Editing a minibinder against a cyclic nucleotide-binding domain protein

The surface covered by this binder was mostly helical, a stretch of phenylalanine, methionine and isoleucine side chains interspersed with arginines and other charged residues. It belonged to a cyclic nucleotide-binding domain-containing protein from the Bacteroidota/Chlorobiota group. All structures and binding effects here were computed, and nothing was measured.

Target sequence: METTENIFEHFEQFIKLSDTLKAELQDRLQLVTFKKGELILDANQISTKSYFIRKGMLRTYFLKDGKEISEYFSSKNEWINSPKSFMQRKTDIYYIDAIETTEVFSLHVNDLGYLFDNFPEMERYARLSMGTVFGHFMERITSMRFASAKEKYAHFRKTYHDIYHRIPLGMIASYIGITQETLSRIRAEK

Starting binder, 65 residues: RSLWERYALAYFKPYKHELLELARELDDEEAEDLKEEIREALEAFLDEDTIKRFEEKFDEVVRER

Structure prediction before any mutation:
């Protein structure tokens, strides 16, 4: 069994993979493992790689007044990078860390460019996949309209229904903009 | 515009209306907080000029009450 089988199954939900495209992807995707707690991207670094998660979980966050604010969480079958940094080849405000031991396929921005230039179906895939990443950012923003901490947490559980139980309470609290103490009380009231 | 920015713009357009409608429902302090949160998220995807044009539209909507 090839280790690329799961990412090819994922791609085939959206596009058809020719044997030629499979070979190019096999040559360019690198399997990488991050340890729990490992910092994958510092805000002082340019994001030159995009990561497809085979298993585990990564978090995207930024610092505001010295405190971590969790922007979104990514798990199996999702791509993650720091999009502005990745697109513009400049540093940005986002950090990425592993909140579990995480296995990824790594793809360099130059290899992605080559794939786009030579395989139009990869551009179509990337357009659809980018919508998911963008949706994560927008879900956090629109969640801020909820008036109560209880409603914010209920919405978070709906948004991340498959994975929320794996996310540390402090990170959930930073995502929805409440204290961990408040979140603990809300969870006990259920 | 790069290919990535064009895709980001296409994905932002549906949220734009929702965010502007939300701005109409908020008081001045809440609207300013929302605007800052929107800017921080859009900085992940869009250039400064595009963000500023959205913020101008946002400010216009807030002035309409």

Two binder helices formed the starting interface. Helix 1 ran from Leu3 and Trp4, against target Phe116, to Glu18 and Leu22, against target Arg145. Helix 2 lay across target Phe137 and Ile141 and reached Pro83 and Lys84. Each mutant was compared with the parent sequence, meaning the best design up to that point.

Mutant 1. With isoleucine in place of Leu3 and arginine in place of Glu40, predicted binding was much stronger. On helix 1, position 3 exchanged target Phe116 and Glu123 for Arg127. On helix 2, Glu40 had only grazed the target, whereas Arg40 lay against its Phe62, Ile93 and Tyr94. The longer side chain may have packed well enough to offset repulsion from nearby target Arg140, though neither edit was tested alone. Both were kept.

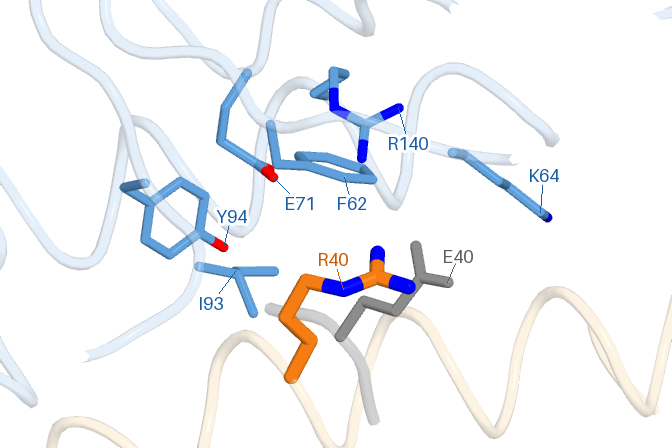
Arginine (new, orange) in place of Glu40 (old, gray), with target residues including Phe62, Ile93, Tyr94 and Arg140 in blue. The close-ups each come from a single predicted structure, whose polar contacts are dashed; a bond that most other predictions lack is treated as absent in the text.

Mutant 2. Phenylalanine in place of Tyr11, together with arginine in place of Leu26, was favored by the calculation. Losing the hydroxyl cost position 11 its hydrogen bonds to the backbone of target Arg127 and Leu128, but the ring still covered Met130, Gly131 and Phe134. In the binder's loop, where leucine had made no lasting contact, Arg26 hydrogen-bonded to the backbone of target Met144. Either edit could have supplied the gain, which came despite some lost contacts along helix 1. Both entered the parent sequence.

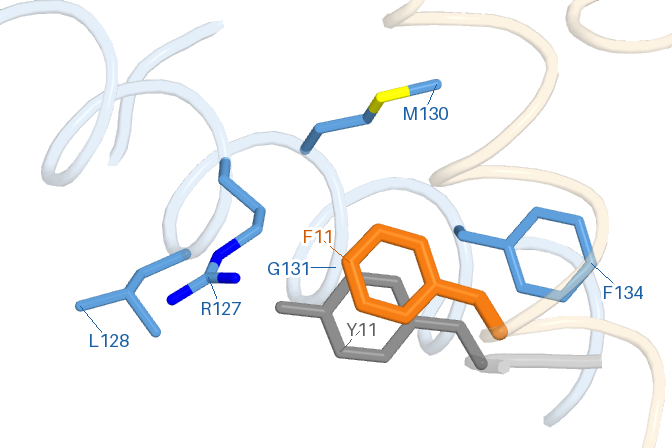
Phenylalanine in place of Tyr11, beside target Arg127, Leu128, Met130, Gly131 and Phe134.

Mutant 3. Methionine in place of Arg40 and asparagine in place of Phe45 sent computed binding sharply down. The binder could not be placed reliably, so its new contacts were unknown. Phe45 had sat among target Pro83, Met130, Phe134 and Phe137, a greasy setting that probably suited a small polar amide poorly, although losing Arg40 may also have mattered. The pair was dropped.

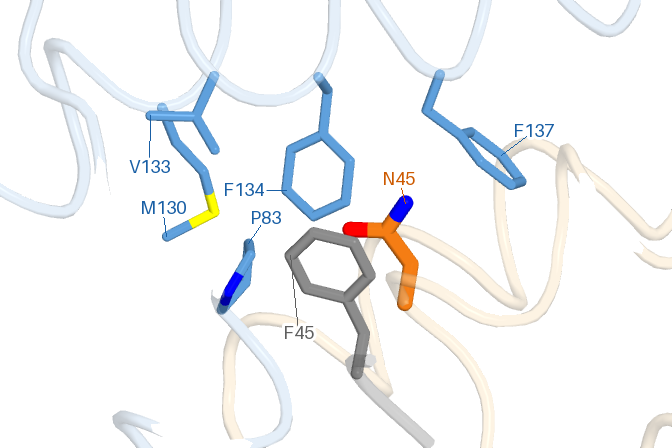
Asparagine in place of Phe45, with target Pro83, Met130, Val133, Phe134 and Phe137.

Mutant 4. Carrying glutamate in place of Leu34 and phenylalanine in place of Leu42, this mutant ranked far worse and was discarded. Again no dependable bound structure emerged. In helix 2 of the parent sequence, Leu34 had brushed target Ile141 and Met144, and Leu42 had rested on target Phe134. A charge beside nonpolar residues or crowding by the larger ring could have been responsible.

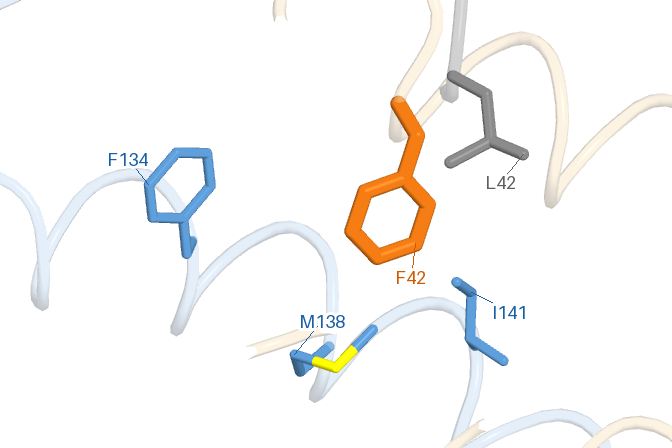
Phenylalanine in place of Leu42, with target Phe134, Met138 and Ile141.

Mutant 5. For glycine in place of Phe11 and tyrosine in place of Glu18, the predicted effect was strongly negative. Glycine, a poor helix former, retained only a glancing contact with target Phe134 where the ring had covered a broad patch. Tyr18 still touched target Thr142, but replaced the salt bridge to Arg145 with packing and a hydrogen bond. Lost burial and lost charge pairing were both plausible causes, and neither edit was retained.

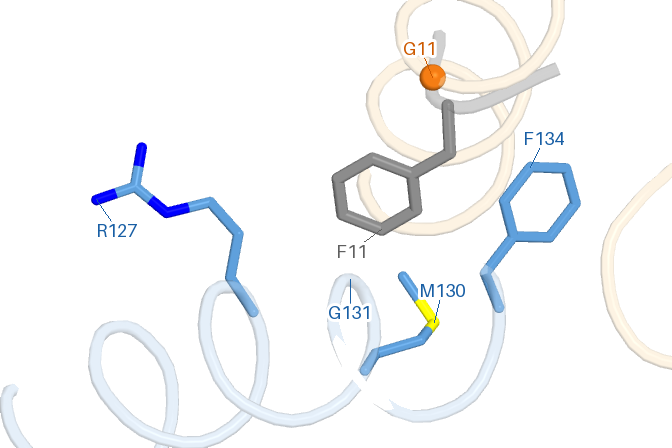
Glycine in place of Phe11, with target Arg127, Met130, Gly131 and Phe134.

Mutant 6. With tryptophan in place of Tyr7 as the only edit, computed binding went up. Tyrosine had leaned on target Arg127, while the larger indole also reached Glu123, Ala126 and Met130. The gain probably came from covering more of this helix, including the nonpolar stems of its charged side chains. Trp7 was carried forward.

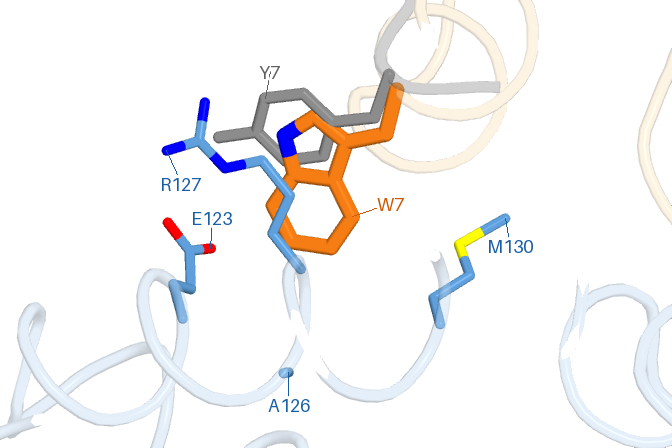
Tryptophan in place of Tyr7, beside target Glu123, Ala126, Arg127 and Met130.

Mutant 7. The combination of threonine in place of Trp4 and leucine in place of Ala8 was heavily disfavored by the calculation. Trp4 had spanned target Met87, Phe116 and Met130, whereas threonine touched Arg127 and Met130. Leu8 met target Met130 more fully than alanine had, but binder Trp7 and Phe11 both lost contacts. This suggested that the aromatic face of helix 1 had become less well seated. The parent sequence stood.

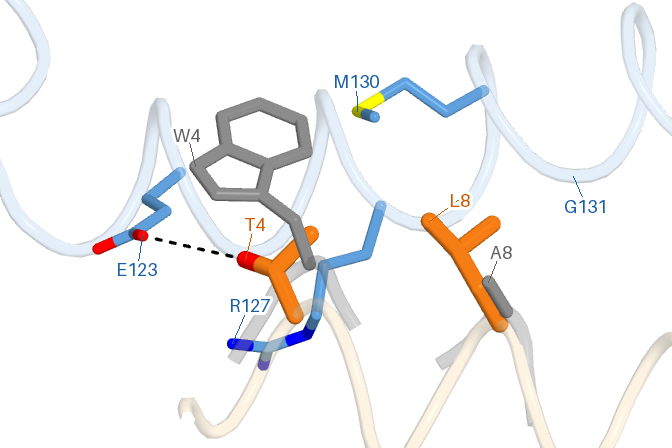
Threonine in place of Trp4 and leucine in place of Ala8, with the old binder overlaid on the new pose near target Glu123, Arg127, Met130 and Gly131.

Mutant 8. Methionine in place of Tyr15 and tryptophan in place of Ala44 made predicted binding much weaker. Position 15 kept target Met138 but lost Phe134. Trp44 reached widely, to target Thr60, Glu71, Ile80 and Pro83, and hydrogen-bonded to Tyr94, yet alanine's backbone hydrogen bond to target Lys84 disappeared. The bulk may have prevented a close backbone approach. Despite the added contacts, both edits were rejected.

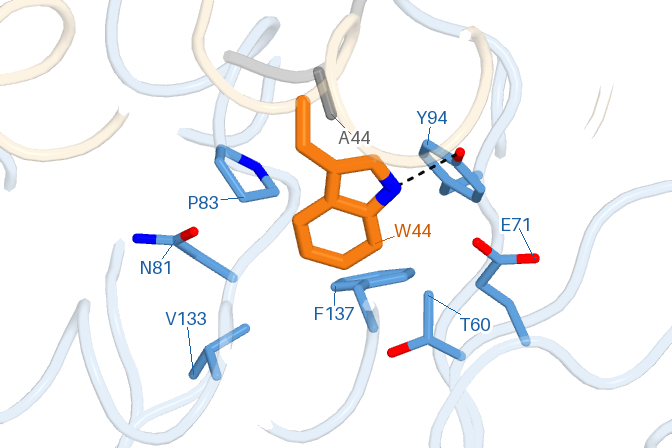
Tryptophan in place of Ala44, with target residues including Thr60, Glu71, Pro83, Tyr94 and Phe137.

Mutant 9. With proline in place of Ala8 and methionine in place of Phe45, the design ranked far worse and was set aside. Met45 preserved most of the ring's contacts but missed target Phe137, and binder Ile38 came away from target Ile141. Pro8 sat against target Met130, which alanine had only skimmed, but proline lacks the amide hydrogen a helix needs. Strain in helix 1 and poorer filling at position 45 could not be told apart.

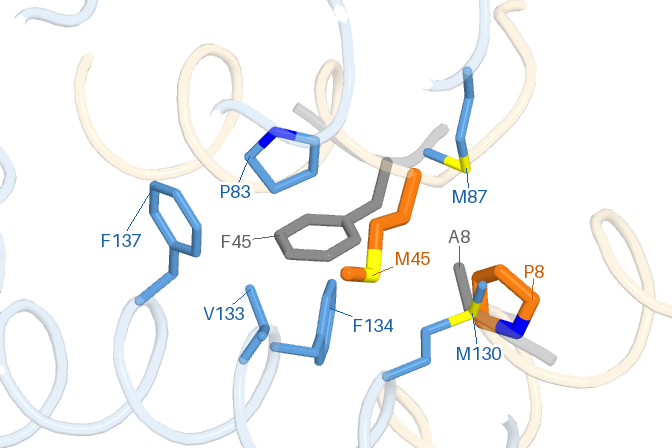
Methionine in place of Phe45 and proline in place of Ala8, with target residues including Pro83, Met130, Phe134 and Phe137.

Mutant 10. Aspartate in place of Glu37 and valine in place of Ile38 brought computed binding down. Each edit shortened a helix 2 side chain by one carbon. Asp37 touched target Ile141 but gave up the salt bridge to Arg140 and the contact with Met144, while Val38 scarcely reached target Ile141. Reach therefore seemed to matter even with the chemistry conserved, and the longer residues stayed.

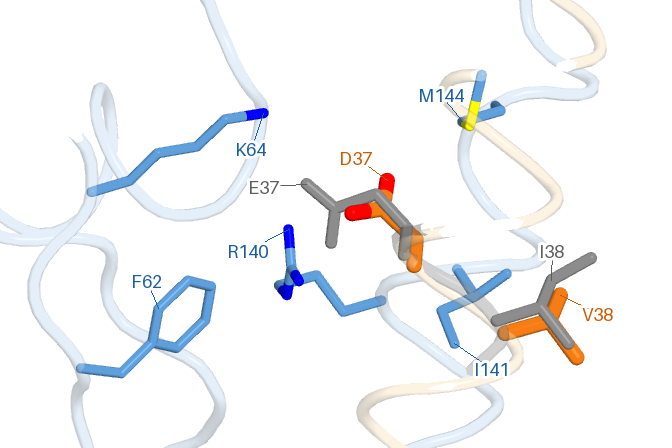
Aspartate in place of Glu37 and valine in place of Ile38, with target Phe62, Lys64, Arg140, Ile141 and Met144.

Mutant 11. Methionine in place of Trp4, paired with serine in place of Trp7, had a negative predicted effect. Met4 touched target Arg127 and Met130 but not Met87 or Phe116, and Ser7 held only target Arg127. The smaller side chains apparently could not cover what the indoles had, so the parent sequence was unchanged.

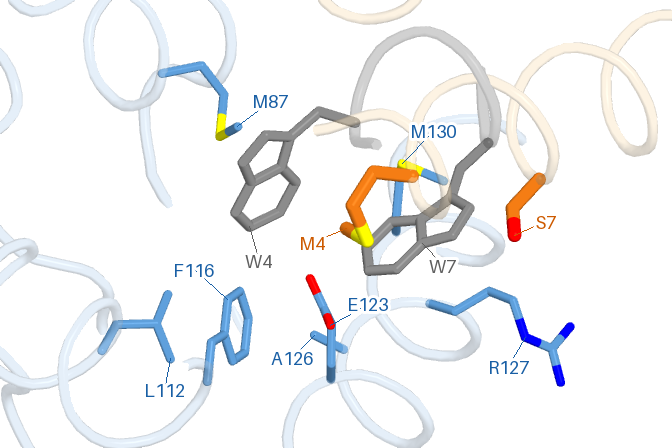
Methionine in place of Trp4 and serine in place of Trp7, with target residues including Met87, Phe116, Arg127 and Met130.

Mutant 12. Given phenylalanine in place of Trp7 and lysine in place of Arg26, predicted binding was weaker. Lys26 preserved the hydrogen bond to the backbone of target Met144. Phe7, like the earlier tyrosine, contacted only target Arg127, which made the smaller ring the likelier cause. Neither edit was kept.

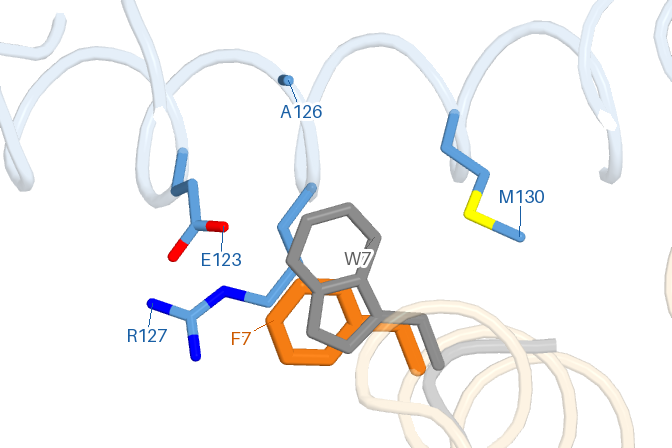
Phenylalanine in place of Trp7, beside target Glu123, Ala126, Arg127 and Met130.

Mutant 13. Glutamine in place of Arg26 left computed binding about level. The hydrogen bond to target Met144 vanished, while binder Ala41 picked up target Ile141. That bond seemed either to be worth little or to be easily compensated. Arg26 remained.

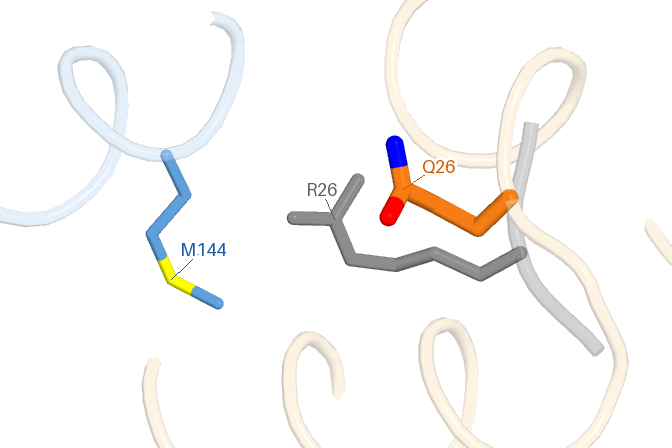
Glutamine in place of Arg26, with target Met144.

Mutant 14. The mutant with aspartate in place of Phe11 and glycine in place of Ala44 was disfavored by the calculation. Asp11 kept target Phe134 but lost Arg127, Met130 and Gly131. Gly44 lost both the backbone bond to target Lys84 and the contact with Phe137. A carboxylate on a largely nonpolar patch and a more flexible helix 2 were both possible penalties. The edits went no further.

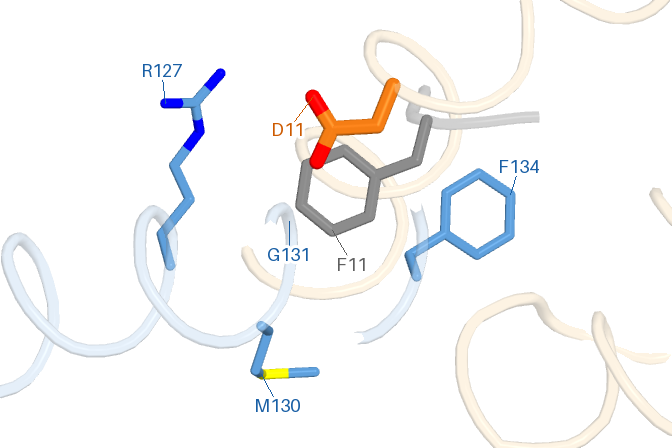
Aspartate in place of Phe11, with target Arg127, Met130, Gly131 and Phe134.

Mutant 15. With serine in place of Asp27 and glutamate in place of Asp33, the design ranked better, and both edits were kept. Neither the loop position 27 nor position 33 on helix 2 had a stable target contact before or after. Elsewhere, binder Glu37 gained a salt bridge to target Lys64, which also came near the like-charged binder Arg40, and target Ile141 switched from binder Ile38 to Ala41. The contacts did not clearly explain the gain, though glutamate's greater helix propensity might have helped.

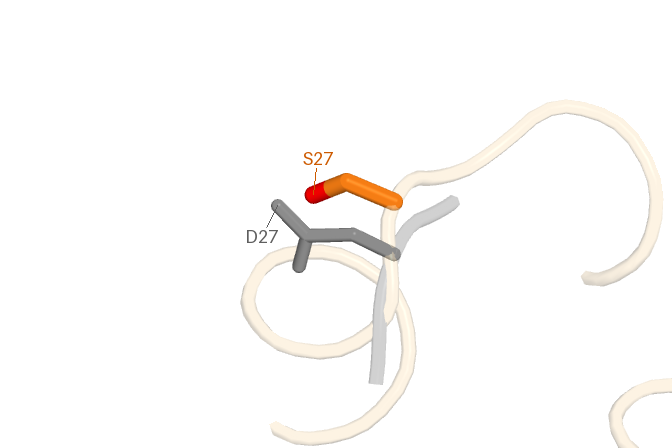
Serine in place of Asp27, with no target residue near enough to draw.

Mutant 15 was the best design overall, with a confidently modelled interface and far stronger predicted binding than the start. It carried the new residues Ile3, Trp7, Phe11, Arg26, Ser27, Glu33 and Arg40.

Final binder: RSIWERWALAFFKPYKHELLELARERSDEEAEELKEEIRRALEAFLDEDTIKRFEEKFDEVVRER

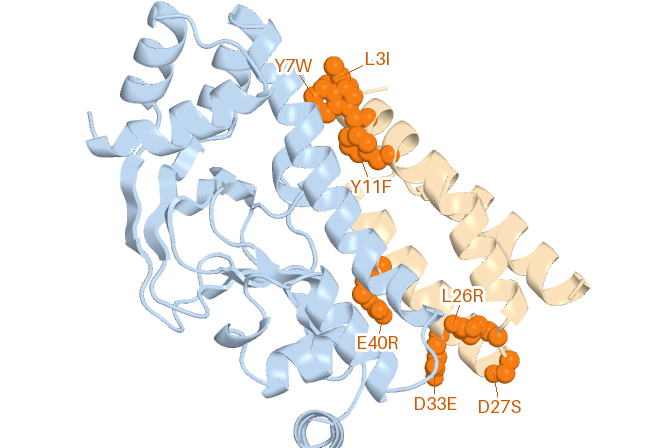
The final complex, with the target in pale blue, the binder in pale orange and side chains that differ from the start as orange spheres.

Taken together, the predictions favored large aromatic side chains on the target's nonpolar surface: binder Trp4 against Met87 and Phe116, Trp7 along the helix from Glu123 to Met130, Phe11 over Gly131 and Phe134, and Phe45 among Pro83, Phe134 and Phe137. Of these, only Trp7 was supported by an isolated edit. They also favored alanine at binder position 44, where the backbone bonded to target Lys84, and long charged side chains around the core: binder Glu18 for target Arg145, Glu37 for Arg140 and Lys64, and Arg40 against Phe62 and Ile93. Binder position 26 tolerated glutamine. The calculation disfavored mutants that shrank the aromatic anchors, put polar groups on nonpolar patches, added bulk at positions 42 or 44, shortened positions 37 and 38, or brought glycine or proline into the interface helices.